# Minibinder design review: a UPF0033 domain-containing protein

The target is a UPF0033 domain-containing protein from Alphaproteobacteria.

Target sequence: MTQIDRKFDASGMRCPIPVLRATKEIKAMQTGEVLEILATDGQAPRDFRDYCKETGHEILLNEERDGTYVIVIRKG

Starting binder sequence: SLRGLSKAELKRNIIRLHREQKRFWKKRSKRRLKIITRVARKAMKKLVGEDSEELDAAVKEELGDDVDEEELRGYNEKIAVETFIDIVIAMPQ

A model of the two together, with the target as the first chain:
């Protein structure tokens, strides 16, 4: 069971705002901490997959639940 | 001094954050690169009161002079600028 250290809700926010918010939160986190993001922009799952690949963070979950994407990232 | 940071410090943080975001979006989406550069320019104007030659050069070199208004339709630019500014004000520690 993954413990969530931070979370934010980016519902209704369009690209690139969710990634920008994640950048803000991750800068304040320690390596190994976990961030949960809720998003509704259809680009968000791909954006966060690419973001983690570029930054070295690990994607732990990338699911859709009732029109909301739930994205969980561990800071690398 | 604004909010505990000088205009020079704010300018430096805007350029640093823009550079970080540009590095990510450049390989992935010209549209997002245009948007984040436009957001950085608006943050510069709001926080410093001037445009940056460095940001303007980046726009011309990579994107041309214009952002198409149709590319911005339905996009909440106000929220994007506010988020960018929040990060800039929190930088550095």
């Amino acid at each position: 069971m993954t413990q969530i250290d931070r979370k934010f809700d980016a519902s209704g926010m369009r690209c690139p705002i969710p990634v920008l918010r994640a950048t803000k939160e991750i800068k304040a986190m320690q390596t190994g901490e976990v961030l949960e993001i809720l998003a509704t922009d259809g680009q968000a799952p791909r954006d966060f997959r690419d973001y983690c690949k570029e930054t070295g963070h690990e994607i732990l979950l990338n699911e859709e639940r009732d029109g909301t994407y739930v994205i969980v990232i561990r800071k690398g | 001094s604004l909010r505990g940071l000088s205009k020079a410090e704010l300018k430096r943080n805007i350029i640093r954050l823009h550079r970080e975001q540009k590095r990510f979006w450049k390989k992935r989406s010209k549209r997002r690169l245009k948007i984040i550069t436009r957001v950085a320019r608006k943050a510069m104007k709001k926080l410093v009161g001037e445009d940056s030659e460095e940001l303007d050069a980046a726009v011309k070199e990579e994107l041309g002079d214009d952002v198409d208004e149709e590319e911005l339709r339905g996009y909440n630019e106000k929220i994007a600028v506010e988020t960018f500014i929040d990060i800039v004000i929190a930088m550095p520690q």

All structures and binding outcomes here are computed predictions, not measurements.

Round 1. The binder replacements Phe24Glu, Ile35Leu and Gly74Asp are predicted to diminish binding, so the starting design remains the current lead. In the binder's first helix, Phe24 rests against target Val19, Asp50, Tyr51 and Glu54, whereas glutamate only grazes this patch. Leu35 still meets target Pro16, and Asp74 gains a salt bridge to target Arg14. Trading a ring for negative charge beside acidic residues probably outweighs that gain.

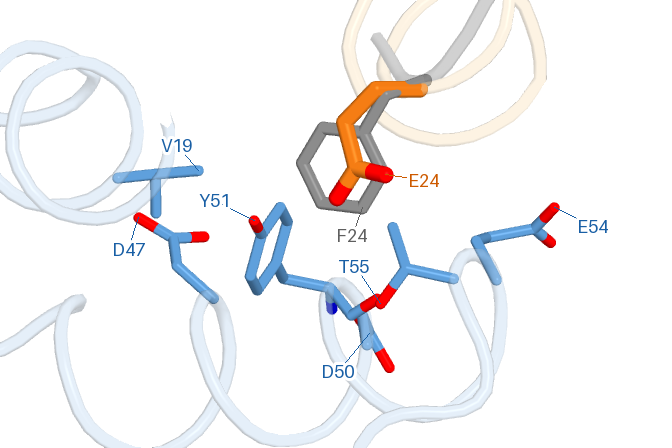
Phe24Glu with target Val19, Asp50, Tyr51 and Glu54, showing the old side chain in gray, the new in orange and target residues in blue. Here and below, any dashes link polar atoms that lie close in one sampled model; the text goes by what most predictions agree on, which may be fewer bonds.

Round 2. Ile87Val leaves the prediction essentially unchanged and is not kept. This fourth-helix side chain shifts from target Leu20 and Lys24 to Lys24 and Lys27. Binder Met91 also reaches target Lys27, perhaps offsetting the lost contact.

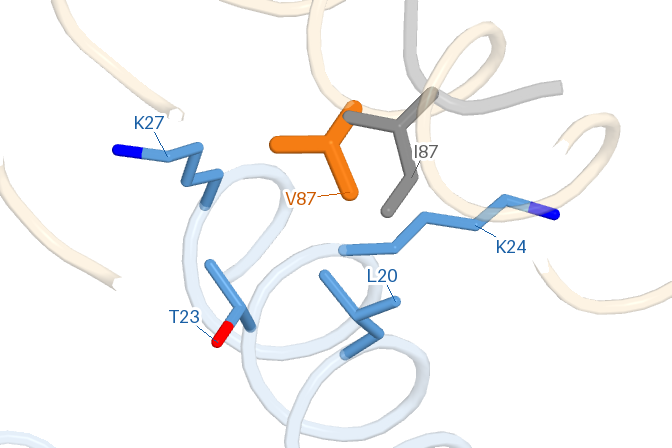
Ile87Val with target Leu20, Thr23, Lys24 and Lys27.

Round 3. With Lys27Gly and Arg28Leu, the design comes out far behind in the prediction. In the current lead, first-helix Arg28 lies against target Asp50 and pairs with Glu54, which binder Lys27 brushes. The variant cannot be placed reliably, so lost charge pairing is only a plausible cause.

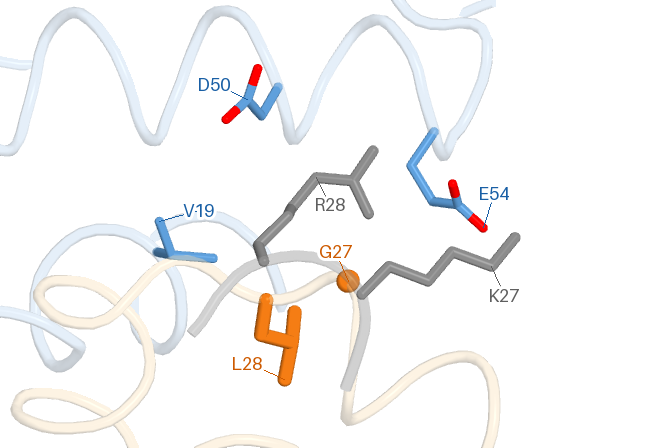
Arg28Leu and Lys27Gly overlaid on the earlier pose, with target Val19, Asp50 and Glu54.

Round 4. Phe24Pro, Arg73Lys and Asp86His are expected to reduce affinity sharply. Beforehand, the binder's Phe24 sits against target Tyr51 and its neighbors, its Arg73 backbone hydrogen-bonds to target Arg14, and its Asp86 grazes target Lys24. No dependable pose emerges to show what replaces these contacts.

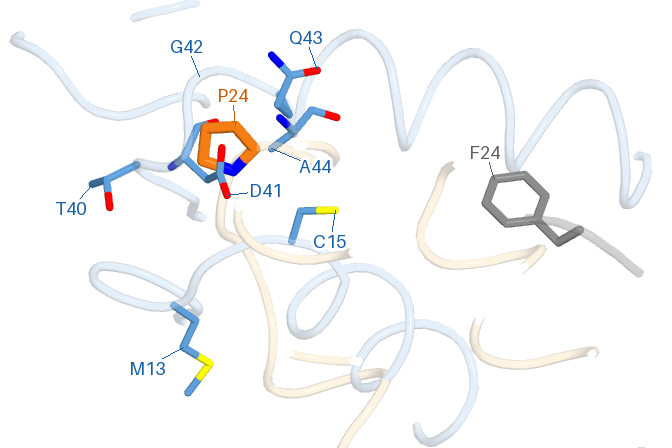
Phe24Pro overlaid on the earlier pose, with target Met13, Cys15 and Thr40 through Ala44.

Round 5. Phe24Pro alone is far inferior by the score, again without a trustworthy pose. It is therefore enough to account for a loss like round 4's. Proline removes the aromatic ring and lacks a backbone amide hydrogen, so it probably disturbs the first helix too.

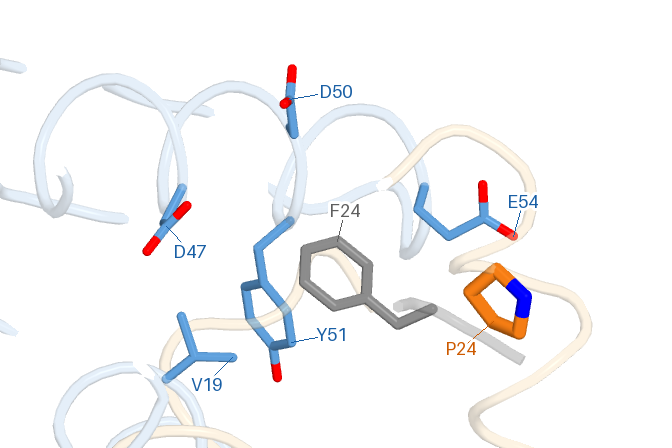
Phe24Pro overlaid on the earlier pose, with target Val19, Asp50, Tyr51 and Glu54.

Round 6. Tyr75Glu is predicted to boost binding and enters the current lead. The fourth-helix tyrosine covers target Pro16 and Ile17, while glutamate makes no lasting contact. Binder Leu72 and Asn76 now meet Ile17 instead, suggesting that removing the ring lets this region settle more favorably.

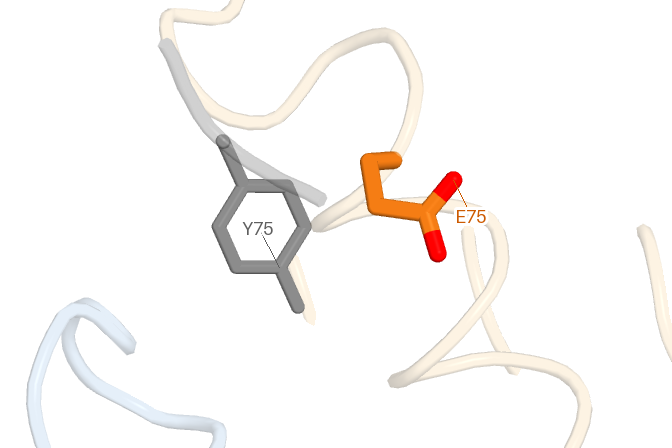
Tyr75Glu, with the old binder overlaid on the new pose and no target residue near enough to draw.

Round 7. With Ile36Val and Asp86Val, the modelled interaction gets much weaker. Shortening second-helix residue 36 moves its contact from target Leu20 to Pro16. Val86 still touches target Lys24 but cannot form the salt bridge that Asp86 makes in the current lead. Either loss could be responsible.

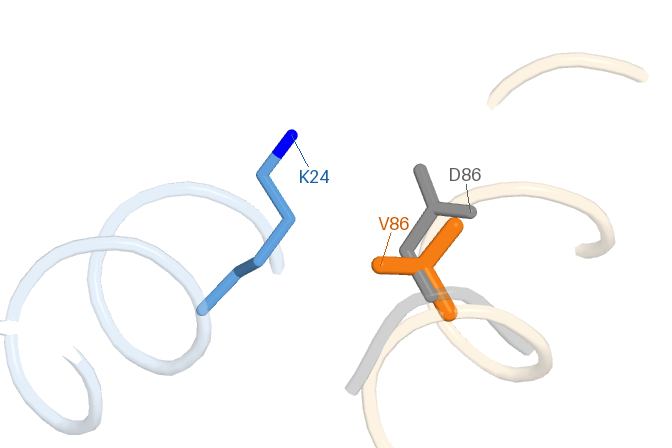
Asp86Val with target Lys24.

Round 8. Arg32Ser and Arg73Gly come out far ahead in the prediction, and both are carried forward. Second-helix Ser32 gives up arginine's salt bridge to target Asp47 and nestles against Cys15 and Pro16. Binder Arg31 now leans on target Arg14 and hydrogen-bonds to the Cys15 backbone, possibly because serine leaves room. Loop residue 73 has no stable contact before or after, but may contribute indirectly.

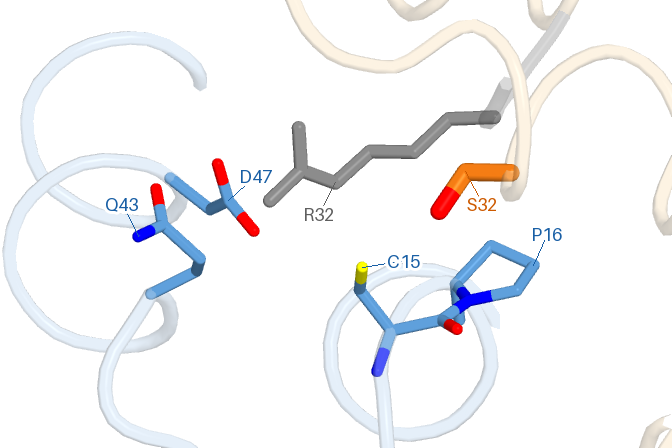
Arg32Ser with target Cys15, Pro16, Gln43 and Asp47.

Round 9. The variant with Phe24Tyr and Pro92Glu is inferior by the score. Tyr24 retains the contacts with target Asp50, Tyr51 and Glu54 and adds a hydrogen bond to the Asp47 backbone, while loop residue 92 stays unengaged. The contacts do not explain the decline.

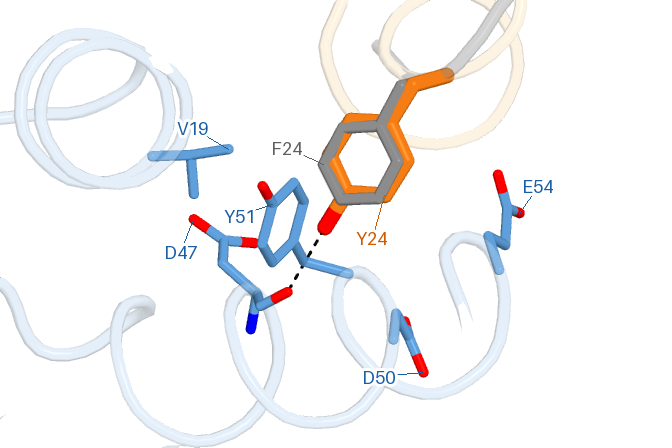
Phe24Tyr with target Asp47, Asp50, Tyr51 and Glu54.

Round 10. Arg31Asp and Ile36Tyr, both in the second helix, are predicted to diminish binding greatly. Asp31 loses hold of target Arg14 and Cys15, despite a charge complementary to Arg14. Tyr36 touches target Pro16 and Leu20 and hydrogen-bonds to their backbones, but binder Phe84 leaves Leu20. Lost reach and crowding may both matter.

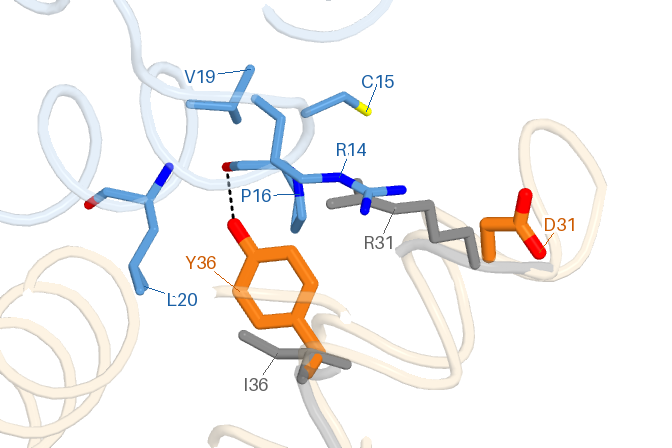
Ile36Tyr and Arg31Asp with target Arg14, Cys15, Pro16 and Leu20.

Round 11. Together, Arg31Gln, Asn76Arg and Ala90Lys are expected to reduce affinity. Gln31 loses the bond to target Cys15 and only skims Arg14. Fourth-helix Arg76 keeps target Ile17 and bonds to the Gly12 backbone, but brings positive charge near Arg14. Residue 90 makes no persistent contact either way, so the lost bond and new repulsion are the likelier causes.

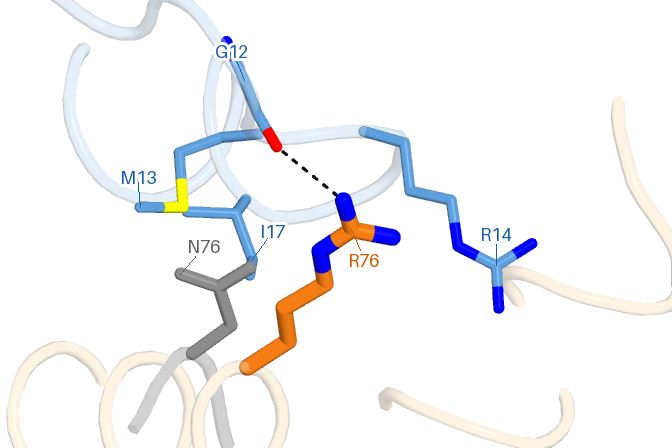
Asn76Arg with target Gly12, Met13, Arg14 and Ile17.

Round 12. Lys22Ala, Asp68Glu and Asn76Glu give a design that is superior by the score and becomes the current lead. Glu76 keeps target Ile17, adds Met13, and engages Arg14 through a salt bridge and a hydrogen bond to its backbone. Binder Ile79 also reaches Met13, though Arg31 stops leaning on Arg14. Residues 22 and 68 remain unengaged, making Glu76 the likely, though unproven, source of the gain.

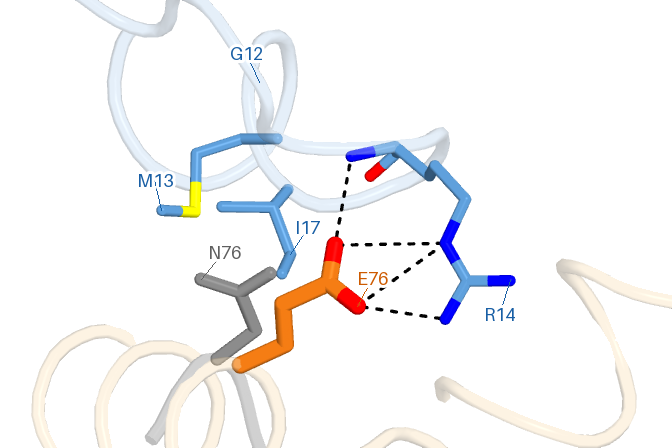
Asn76Glu with target Gly12, Met13, Arg14 and Ile17.

Round 13. After Trp25Ile, Arg28His and Arg31Trp, the modelled interaction gets weaker. First-helix Trp25 spans target Cys15, Pro16, Val19 and Asp47, whereas isoleucine reaches only Pro16. His28 touches target Arg46 and hydrogen-bonds to Asp50, but lacks arginine's salt bridges to Asp50 and Glu54. Trp31 rests on target Arg14 without bonding to Cys15. Any of these losses could contribute.

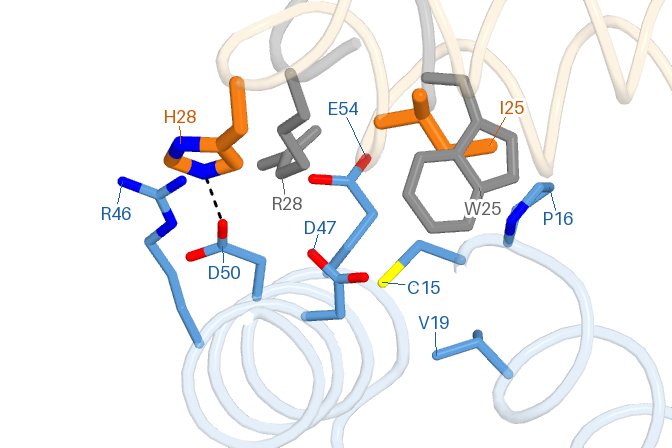
Arg28His and Trp25Ile with target Pro16, Val19, Arg46, Asp50 and Glu54.

Round 14. Ile79Val is about level in the prediction and is not adopted. The shorter fourth-helix side chain gives up firm contact with target Met13 and merely brushes it, Ile17 and Arg21. That contact appears to be minor.

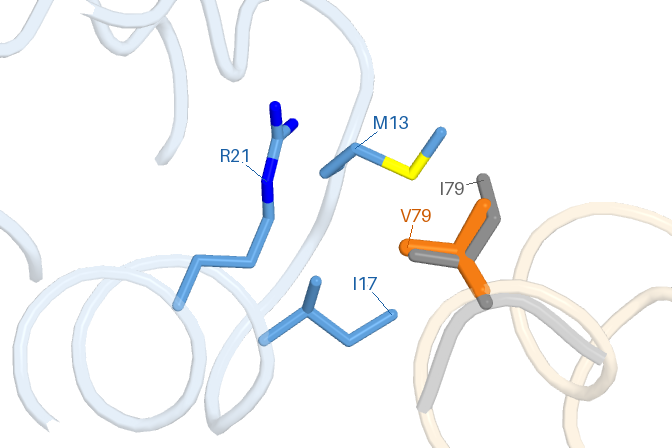
Ile79Val with target Met13, Ile17 and Arg21.

Round 15. Arg28Pro comes out behind in the prediction. The salt bridges to target Asp50 and Glu54 disappear, as does binder Arg31's bond to target Cys15. Gains elsewhere, including binder Glu20 pairing with target Lys27, do not make up the difference. Lost charge probably matters, and proline may also strain the helix.

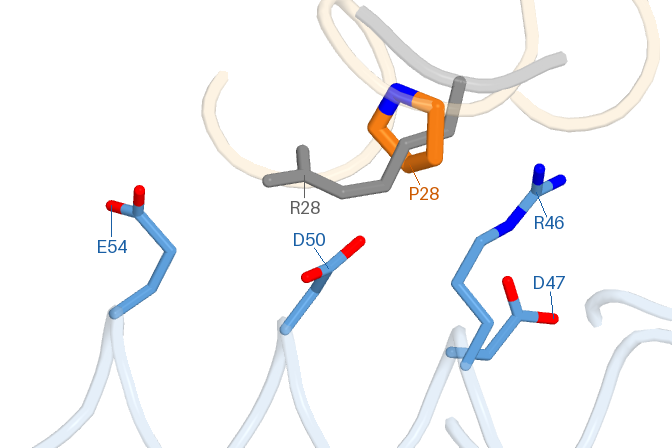
Arg28Pro with target Arg46, Asp47, Asp50 and Glu54.

Round 16. Val81Ile makes little difference to predicted binding, and the current lead stands. Neither side chain engages the target steadily from this fourth-helix position, which fits the neutral result.

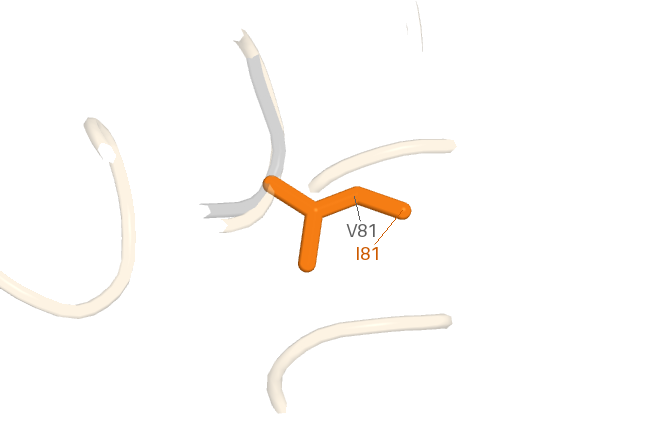
Val81Ile, with no target residue near enough to draw.

Round 17. With Leu72Met, expected affinity is about the same, so leucine stays. Both side chains reach from the binder's loop to target Ile17, suggesting that similarly sized hydrophobic groups serve equally well.

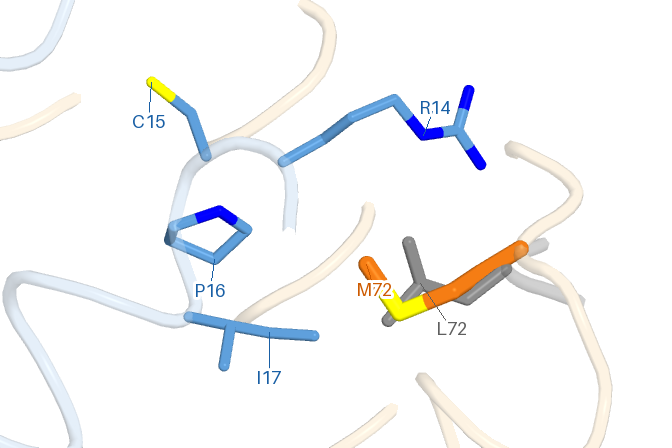
Leu72Met with target Arg14, Cys15, Pro16 and Ile17.

Round 18. Arg28Ile and Ile87Tyr are expected to reduce affinity steeply. Ile28 still touches target Asp50 but forms no salt bridges. Tyr87 meets target Leu20, Thr23, Lys24 and Lys27 as isoleucine does, yet binder Ile36 loses target Leu20 and binder Glu76 loses target Ile17. The bulkier ring may shift the fit, compounding the lost charge.

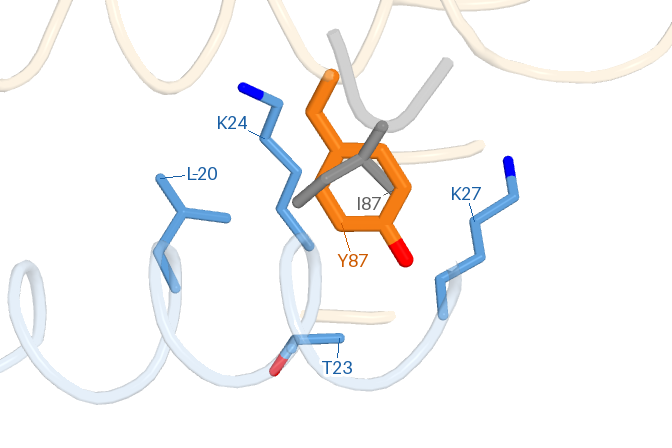
Ile87Tyr with target Leu20, Thr23, Lys24 and Lys27.

Round 19. Combining Ser32Tyr and Phe84Leu is predicted to diminish binding. Tyr32 extends serine's contact with target Pro16 to Cys15 and Asp47, hydrogen-bonding to the latter. However, fourth-helix Leu84 scarcely reaches target Leu20, where phenylalanine sits, and binder Arg28 loses its bridge to target Glu54. Added bulk at 32, reduced bulk at 84, or both may be responsible.

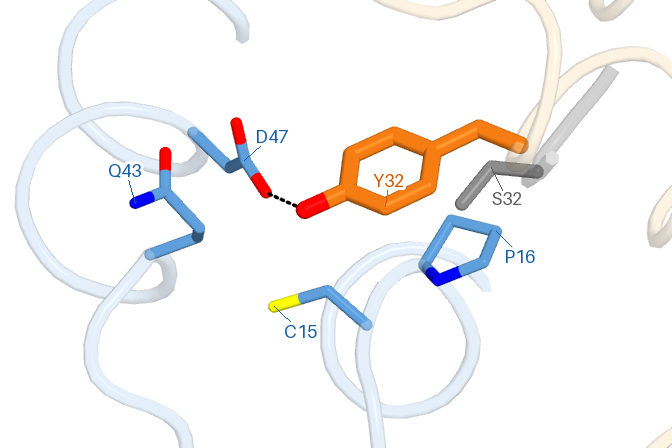
Ser32Tyr with target Cys15, Pro16, Gln43 and Asp47.

The best design overall comes from round 12 and carries Lys22Ala, Arg32Ser, Asp68Glu, Arg73Gly, Tyr75Glu and Asn76Glu. It is far superior to the start by the score, and its interface is confidently predicted.

Final binder sequence: SLRGLSKAELKRNIIRLHREQARFWKKRSKRSLKIITRVARKAMKKLVGEDSEELDAAVKEELGDDVEEEELGGEEEKIAVETFIDIVIAMPQ

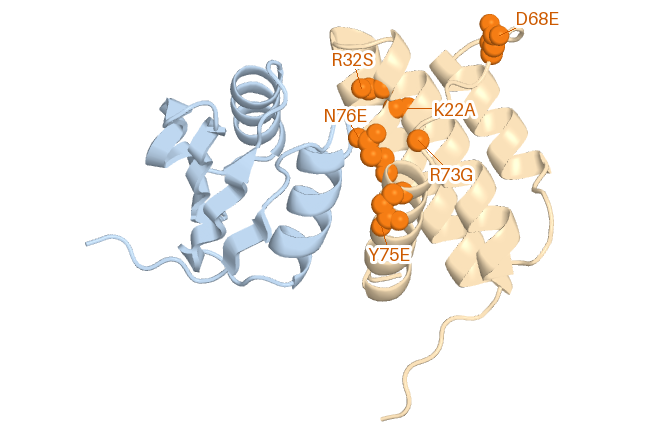
The final complex, with the target pale blue, the binder pale orange and side chains that differ from the start as orange spheres.

The predictions favor a binder that covers the target's hydrophobic Pro16, Ile17 and Leu20 and matches the surrounding charges. On the binder's first helix, that means aromatic Phe24 and Trp25, with positive Lys27 and Arg28 facing the target's acidic Asp50 and Glu54 patch. On the second, they favor Arg31 reaching the target's Cys15 backbone, a small residue at 32, and aliphatic Ile35 and Ile36. On the fourth, they favor glutamate over tyrosine at 75, acidic residues at 76 and 86 opposite target Arg14 and Lys24, and hydrophobic Phe84 and Ile87 against target Leu20. Many of these preferences rest on grouped replacements and remain tentative.

Conservative hydrophobic replacements at binder positions 72, 79, 81 and 87 are tolerated without predicted gain. The predictions argue most directly against proline at 24 or 28, and every variant lacking Arg28 or Arg31 falls behind. Less certainly, they disfavor negative charge at 24, positive charge at 76, and tyrosine at 32, 36 or 87.